# Side-chain substitutions in an antibody Fv against a DUF1878 family protein

The target was a DUF1878 family protein from Bacillota, possibly represented here by a single domain.

Target sequence: MMFKQDYIIRQIESLSSLLAKLLFNKDSTTYDLPSQEAYGQSDLLYKQLEALLAEGKINEAEDTLFKELDGGNLRYFELALDFYGKLNGFDDQYLAAHNYSREEIEEGLKAIAERFGLPL

The site centred on the target loop L69–N73 and the helical residues flanking it. Around these lay a hydrophobic patch (L22, L23, F24 and L74), the segment A111–P119 and a polar edge at Q41.

The binder was an antibody Fv, starting from: VH: QVQLVQSGAEVKKPGASVKVSCKASGYTFTYYYMHWVRQAPGQGLEWIGYILPKIGYTYYNQKFKNRVTMTRDTSTSTAYMELSRLRSEDTAVYYCARFVYTTKPSDESEDIWGQGTTLTVSS VL: DIQMTQSPSSLSASVGDRVTITCKASQSIDDRGNSFLNWYQQKPGKAPKLLIYAASNLHSGVPSRFSGSGSGTDFTLTISPVQAEDFATYYCQQNVQRSITFGAGTKLELK

The predicted pose of the binder on its target:
């Protein structure tokens, strides 16, 4: 039997992968940047979130995502899947050290889907 | 240039059905929700529902759930709304629209409405 | 569904006046510190046109005499000073839920 944490990690992976495949025809939760000359607002947000996560500022990054999210544009849903996929790749000790938790990843994904009007 | 162009006016009898089209251009049709809103003469705006064109997912106002069907054709970037069992109360202008959902200032935020399709239901 | 109550239903003003229109939601339309409230202007025979999104953000091309404020359940659209082109009907809209609702509208008329 998997530990409780392993179960949650796999549940998050399954949901995220299903959504990535269904909506974007991808096998993973990646966000593909265009050439820099073609950057839109979602691409700039991606770079900002990448920088915040590199600094370990998980809560600030999540707050920024929700603040700048355009719930009417699937490009932002694609970005959110990439974001939570990256968070789910951190171990629980790292998440806790940055005032975050595995359960908040699942809650965040559900909140994003609700914001986009998608059932989960 | 971003725009939504709707089909022309319709006159129907009670009990009939109507299908209104909304052709999108100038943006990626499949990445944005398409909403339908109606406005009866002298009345306010009433939301009917939305479709997500990428996968065809729909969500309807409970008032219309048993009479409305929203579809799309991604190859022509066209959304459709069909309303059945028409009554005189369904006389209205019907709009397709893309709503703004962002909460931060953005130059990319676009509020787009079709020109409206007038439906008259009379016996 | 969240009910949106606008007041007044109509009002008269002169060019140069300050006008305030209110919109009250039956429950909070905030989510994680953001208010999901849009304001629209509609002139006869035309589709609605966005003025304000997220309670207080001015949509591109909208004059600064329009402003929005509020949070939670209580929201205000202010026009100051009113210009001749501002005589129209104004609607609030919540988009925090999947089910979208509009206020009943406020007609601004020349006094």
């Amino acid at each position: 039997m998997m530990f409780k944490q392993d179960y949650i990690i796999r549940q998050i992976e399954s949901l995220s992968s299903l959504l990535a495949k269904l909506l974007f025809n991808k096998d993973s939760t990646t966000y593909d940047l265009p050439s820099q000359e073609a950057y839109g607002q979602s691409d700039l947000l991606y770079k900002q979130l990448e920088a915040l996560l590199a600094e370990g500022k998980i809560n600030e990054a999540e707050d920024t995502l929700f603040k700048e999210l355009d719930g009417g544009n699937l490009r932002y849903f694609e970005l959110a899947l990439d974001f939570y996929g990256k968070l789910n790749g951190f171990d629980d000790q790292y998440l806790a050290a940055h005032n975050y938790s595995r359960e908040e990843i699942e809650e965040g994904l559900k909140a994003i889907a609700e914001r986009f009007g998608l059932p989960l | 240039q971003v725009q939504l162009v709707q089909s022309g006016a319709e006159v129907k009898k009670p009990g009939a059905s109507v299908k209104v089209s909304c052709k999108a251009s100038g943006y990626t049709f499949t990445y944005y929700y398409m909403h339908w809103v109606r406005q009866a003469p002298g009345q306010g705006l009433e939301w009917i529902g939305y479709i997500l064109p990428k996968i065809g997912y729909t969500y309807y106002n409970q008032k219309f759930k048993n009479r409305v069907t929203m579809t799309r054709d991604t190859s022509t970037s066209t959304a459709y709304m069909e309303l059945s069992r028409l009554r005189s109360e369904d006389t209205a202008v019907y709009y397709c629209a893309r709503f703004v959902y962002t909460t931060k200032p953005s130059d990319e935020s676009e509020d787009i409405w079709g020109q409206g399709t007038t439906l008259t239901v009379s016996s | 569904d969240i009910q949106m109550t606008q007041s007044p239903s109509s009002l008269s003003a002169s060019v140069g006046d300050r006008v305030t229109i209110t919109c009250k939601a039956s429950q909070s339309i905030d989510d994680r510190g953001n208010s999901f409230l849009n304001w629209y202007q509609q002139k006869p025979g035309k589709a609605p046109k966005l003025l304000i999104y997220a309670a207080s953000n001015l949509h591109s091309g909208v004059p600064s005499r329009f402003s929005g404020s509020g949070s939670g359940t209580d929201f205000t659209l202010t026009i100051s000073p009113v210009q001749a082109e501002d005589f129209a009907t104004y609607y609030c809209q919540q988009n925090v839920q999947r089910s979208i609702t509009f206020g009943a509208g406020t007609k601004l008329e020349l006094k």

Structures and outcomes were computed rather than measured, with effects on binding inferred from the interfaces of predicted complexes. Each variant was made from and compared with the best design so far, called the reference. Binder residues are marked heavy or light, and unmarked residues belong to the target. Numbering is sequential along each chain, not by an antibody scheme.

## Heavy Y101F

In CDR-H3, heavy Y101 rested against G71 and G72. Predicted affinity rose when phenylalanine replaced it, and this variant became the reference. The ring stayed on the glycines, while its backbone formed hydrogen bonds with D70 and G71, and heavy Y33 and heavy T102 gained bonds to the same target loop. Losing the hydroxyl may have let the ring settle more closely against this exposed backbone.

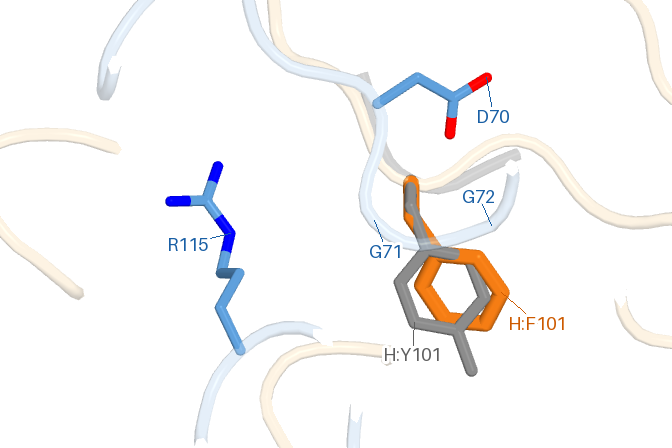
Heavy Y101F is shown with D70, G71, G72 and R115, the old side chain in gray, the new in orange and target residues in blue. Dashes in these pictures mark polar contacts in a single prediction; a bond that most other predictions lack is treated as absent in the text.

## Heavy T102Y

Heavy T102 contacted D70 and hydrogen-bonded to the backbone of E68 and L69. With tyrosine in its place, predicted affinity fell sharply, and the reference was kept. The variant could not be positioned reliably, so its contacts are uncertain. A long aromatic side chain probably could not reproduce the short reach of the threonine hydroxyl.

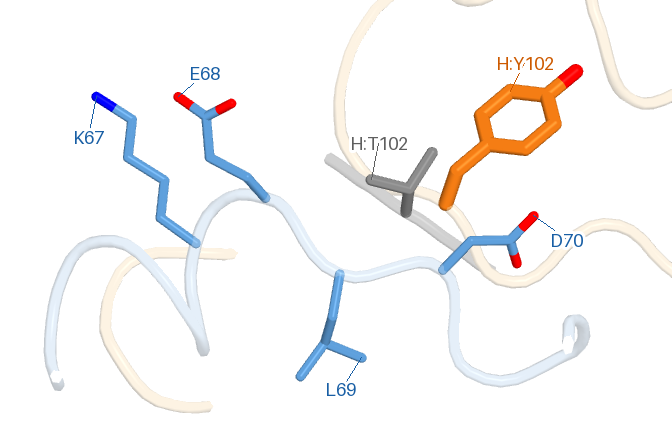
Heavy T102Y is shown beside target residues K67–D70.

## Heavy S106L

Leucine replaced heavy S106, which lay against Q41. A large fall in predicted affinity followed, and serine was retained. The leucine found no stable contact, and heavy E108 lost its contact with G40, suggesting that hydrophobic bulk disturbed the loop at this polar edge.

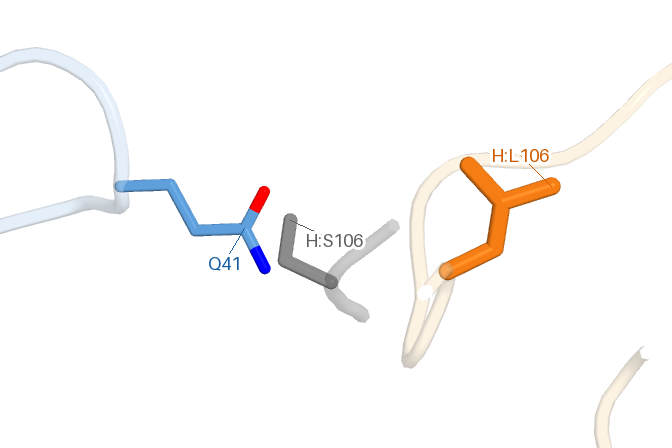
Heavy S106L is shown with target Q41.

## Heavy I55Y

In CDR-H2, heavy I55 touched L23 in the hydrophobic patch. Predicted affinity fell steeply on substitution with tyrosine, which was discarded. No dependable model of the complex emerged, so a poor fit of the larger, more polar ring is only a possible explanation.

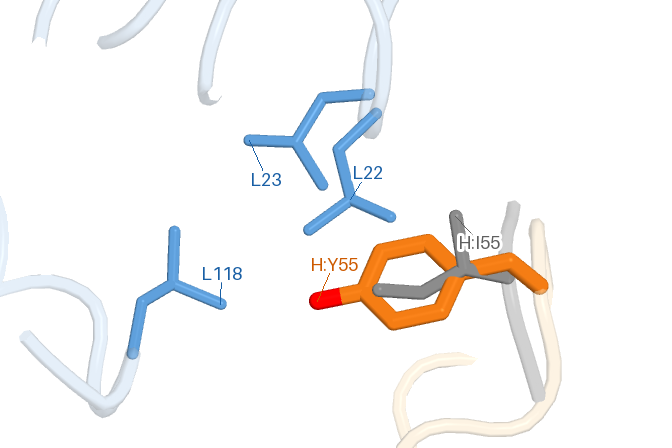
Heavy I55Y appears with target L22, L23 and L118.

## Light D31F

Light D31, in CDR-L1, formed a salt bridge with R115. Exchanging it for phenylalanine raised predicted affinity, and the substitution was carried forward. The ring lay against F66, A111 and R115, while the backbones of heavy F101 and light N95 gained hydrogen bonds to R115. Covering this surface, including the nonpolar part of the arginine, was apparently worth more than the charge pair.

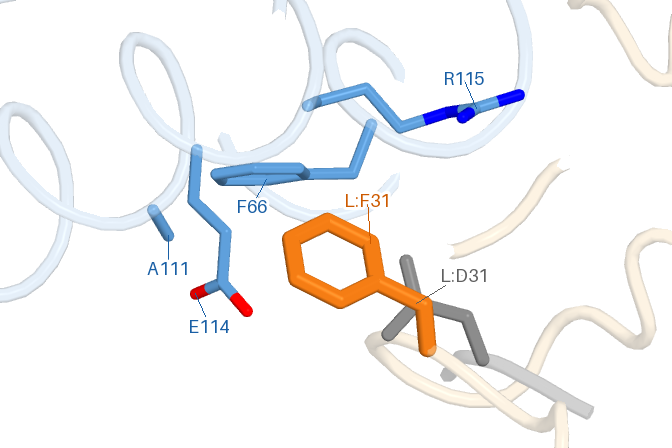
Light D31F is shown among target F66, A111, E114 and R115.

## Heavy Y31V

Heavy Y31, in CDR-H1, contacted F24, L74 and R75 and shared a main-chain hydrogen bond with L74. Valine left predicted affinity essentially unchanged, so tyrosine stayed. The packing disappeared but the hydrogen bond survived, implying that the backbone mattered more here than the ring.

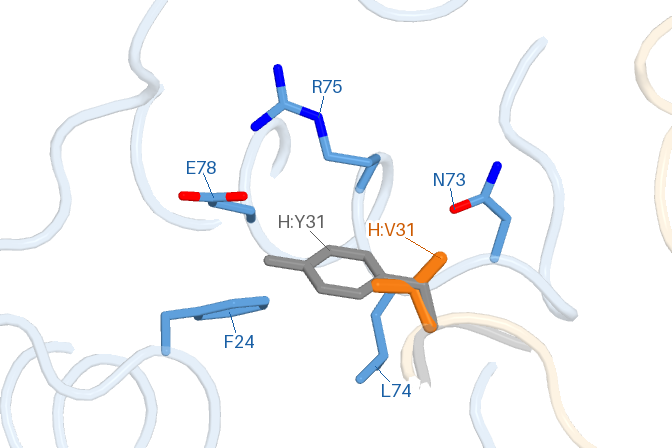
Heavy Y31V is drawn with target F24, N73, L74, R75 and E78.

## Heavy I55L

Heavy I55, now touching L22 and L23, was changed to its isomer leucine. Predicted affinity held about level, and the reference stood. Leucine reached the same residues, and heavy S109 gained a hydrogen bond to D70. The patch seemed to accept either branching pattern in an aliphatic side chain of this size.

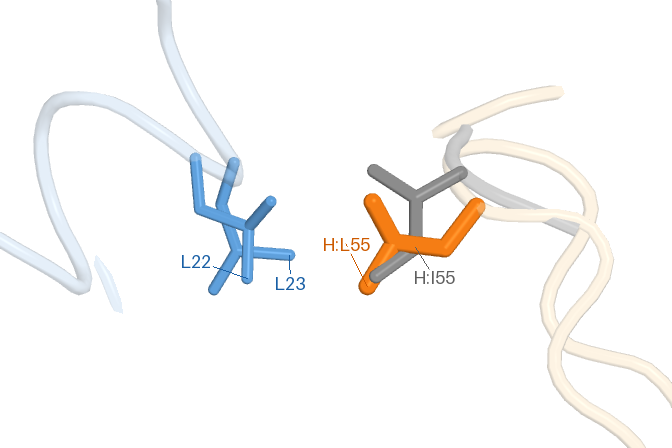
Heavy I55L is shown beside target L22 and L23.

## Heavy T102W

Tryptophan replaced heavy T102, which still touched D70 and bonded to the backbone of E68 and L69. Predicted affinity fell, and threonine was kept. The indole reached L69, G71 and R115, but the threonine's hydrogen bonds were gone, as was the salt bridge from heavy K104 to E68. The added packing probably could not repay these polar losses.

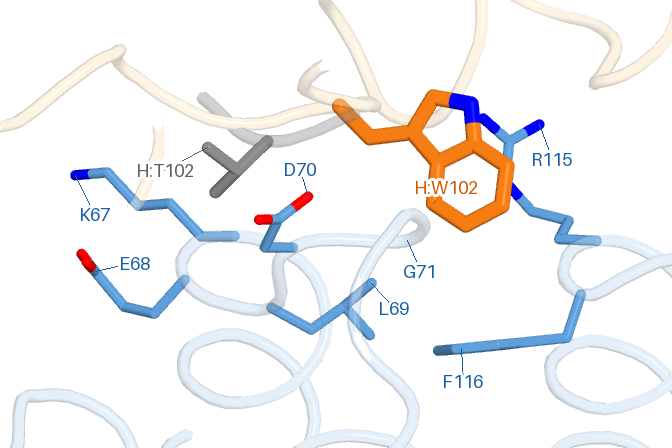
Heavy T102W appears with target K67–G71, R115 and F116.

## Heavy F101I and light N34L

This variant placed isoleucine at heavy F101, which contacted G71, G72 and R115, and leucine at light N34, which only grazed F66 and K67. Predicted affinity fell markedly, and neither was adopted. Heavy I101 made backbone bonds to D70 and G71 but no longer reached G72 or R115, while light L34 merely brushed F66. Loss of the flat ring is a plausible cause, although the two substitutions were not separated.

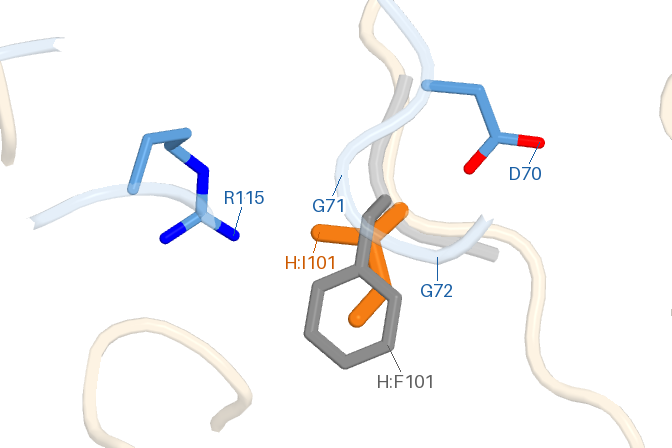
Heavy F101I is shown with target D70, G71, G72 and R115.

## Heavy K54M and heavy S106G

Methionine replaced heavy K54, which lay on L23, F24 and L74, and glycine replaced heavy S106, by now only marginally in contact with Q41. Together they raised predicted affinity and entered the reference. Heavy M54 covered F24 and L74, the backbone of heavy G106 bonded to Q41, and heavy F101 and heavy T103 gained backbone bonds to D70 and K67, respectively. Removing a charge from the hydrophobic patch, giving CDR-H3 more freedom to turn, or both could account for the rise.

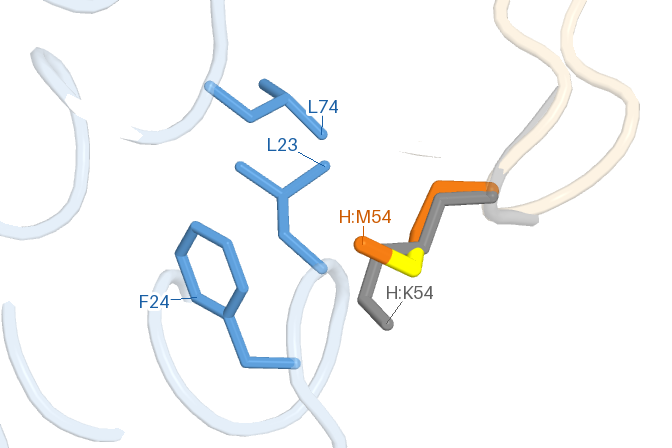
Heavy K54M is drawn beside target L23, F24 and L74.

## Heavy F101W and heavy E108M

Heavy F101, in contact with D70–G72 and R115, became tryptophan. Heavy E108, which touched G40, hydrogen-bonded to S42 and N73 and sat near the like-charged D43, became methionine. There was no appreciable change in predicted affinity, and the reference was retained.

Heavy W101 covered G71, G72 and R115 without the former backbone bonds, and heavy M108 scarcely reached Q41. New hydrogen bonds from light V96 and light R98, along with relief of charge repulsion, may have offset the losses.

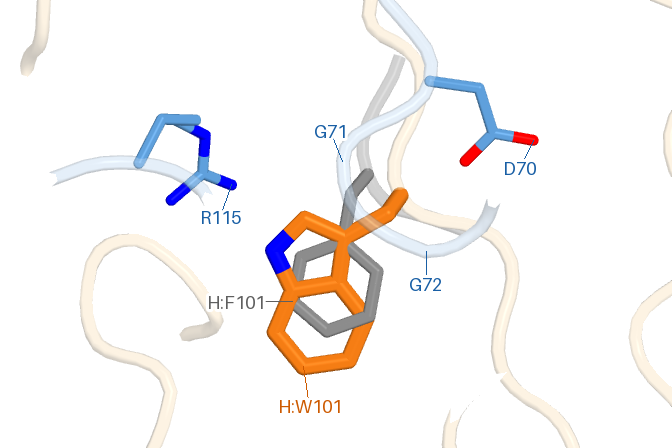
Heavy F101W appears with target D70, G71, G72 and R115.

## Heavy D107T

Heavy D107 made only glancing contact with G40 and Q41. Predicted affinity rose with threonine, giving a new reference. The threonine itself hardly touched Q41, so its own contacts did not explain the rise. Nearby, heavy K104 and heavy E108 gained backbone bonds to K67 and Q41, respectively, while some other loop contacts lapsed. The effect may have come indirectly, through loop shape or reduced negative charge.

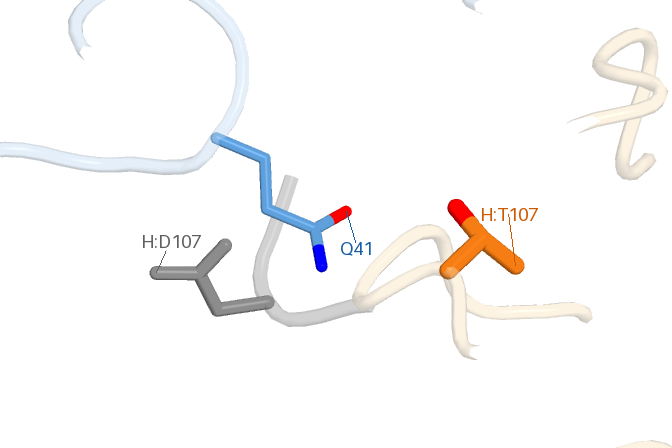
Heavy D107T is shown near target Q41, with the old binder superimposed on the new pose.

## Heavy F101Y and heavy T107E

Heavy F101, lying along D70–G72, reverted to tyrosine, while heavy T107, at the fringe of Q41, became glutamate. The pair lowered predicted affinity and was dropped. Both residues kept similar contacts, but in CDR-H2, heavy Y50, heavy I55 and heavy Y57 lost theirs with G117, L22 and P119, respectively. Restoring the hydroxyl or the negative charge could each have contributed, in line with the earlier single substitutions.

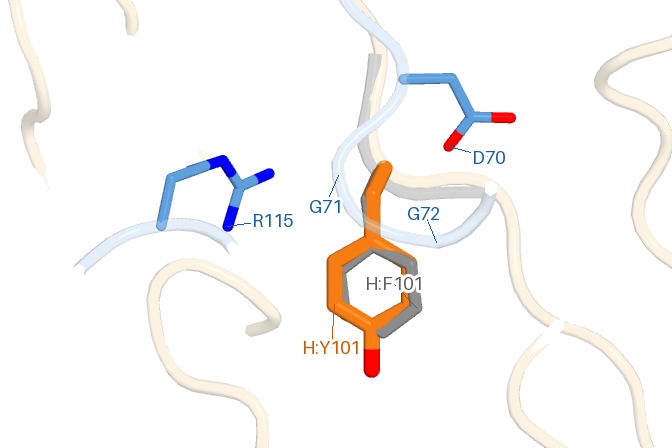
Heavy F101Y is drawn with target D70, G71, G72 and R115.

## Heavy Y32S

Heavy Y32 both leaned on N73 and hydrogen-bonded to it. Shortening it to serine caused a steep fall in predicted affinity, so tyrosine remained. Serine only skimmed G72 and N73, and the CDR-H2 contacts with G117, L22 and P119 were lost, despite new bonds from heavy F101 and light R98. The tyrosine probably helped to orient the wider heavy-chain interface.

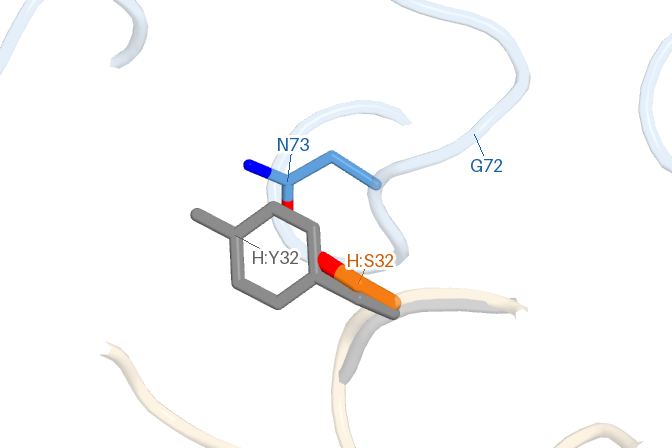
Heavy Y32S is shown beside target G72 and N73.

## Light N95V

In CDR-L3, light N95 bonded to R115 through its backbone. When valine was substituted, predicted affinity fell, leaving the reference in place. That bond persisted, but heavy Y33 lost its bond to G72 and heavy F101 its contacts with D70. Asparagine may have supported the neighbouring heavy-chain loops in a way that the branched, nonpolar valine could not.

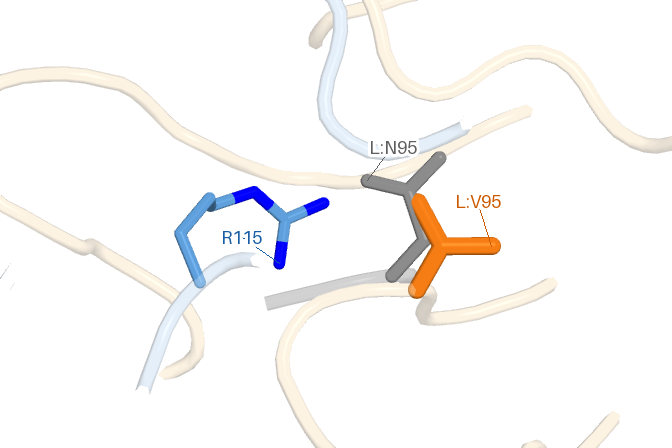
Light N95V appears with target R115.

## The final design

The best design combined heavy K54M, heavy Y101F, heavy S106G, heavy D107T and light D31F. Its predicted affinity was far above that of the starting Fv, and its interface was modelled with confidence.

Final sequence: VH: QVQLVQSGAEVKKPGASVKVSCKASGYTFTYYYMHWVRQAPGQGLEWIGYILPMIGYTYYNQKFKNRVTMTRDTSTSTAYMELSRLRSEDTAVYYCARFVFTTKPGTESEDIWGQGTTLTVSS VL: DIQMTQSPSSLSASVGDRVTITCKASQSIDFRGNSFLNWYQQKPGKAPKLLIYAASNLHSGVPSRFSGSGSGTDFTLTISPVQAEDFATYYCQQNVQRSITFGAGTKLELK

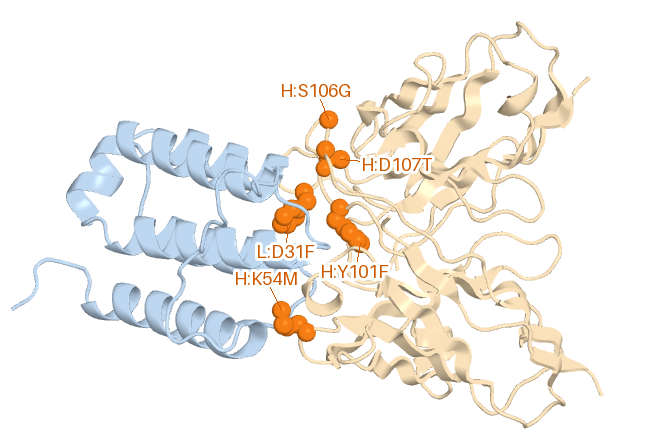
The whole final complex is shown with the target in pale blue, the binder in pale orange and side chains that differ from the start as orange spheres.

## What the predictions favored

The predictions favored a binder that followed the target backbone closely from K67 to L74. Phenylalanine suited heavy 101 over the glycines, threonine at heavy 102 bonded to the backbone of E68 and L69, and tyrosine at heavy 32 held N73. The ring at heavy 31 appeared dispensable.

On the flanks, the models preferred nonpolar side chains: phenylalanine at light 31 against F66, A111 and R115, and isoleucine or leucine at heavy 55 against L22 and L23. Methionine at heavy 54 and glycine at heavy 106 were favored as a pair, and neutral threonine was preferred to aspartate at heavy 107.

The predictions argued against large aromatics at heavy 102, tyrosine at heavy 55, leucine at heavy 106, serine at heavy 32 and valine at light 95, and against isoleucine at heavy 101 combined with leucine at light 34. Overall, they rewarded hydrophobic packing where the target offered a matching surface, provided that the close fit to its central loop was preserved.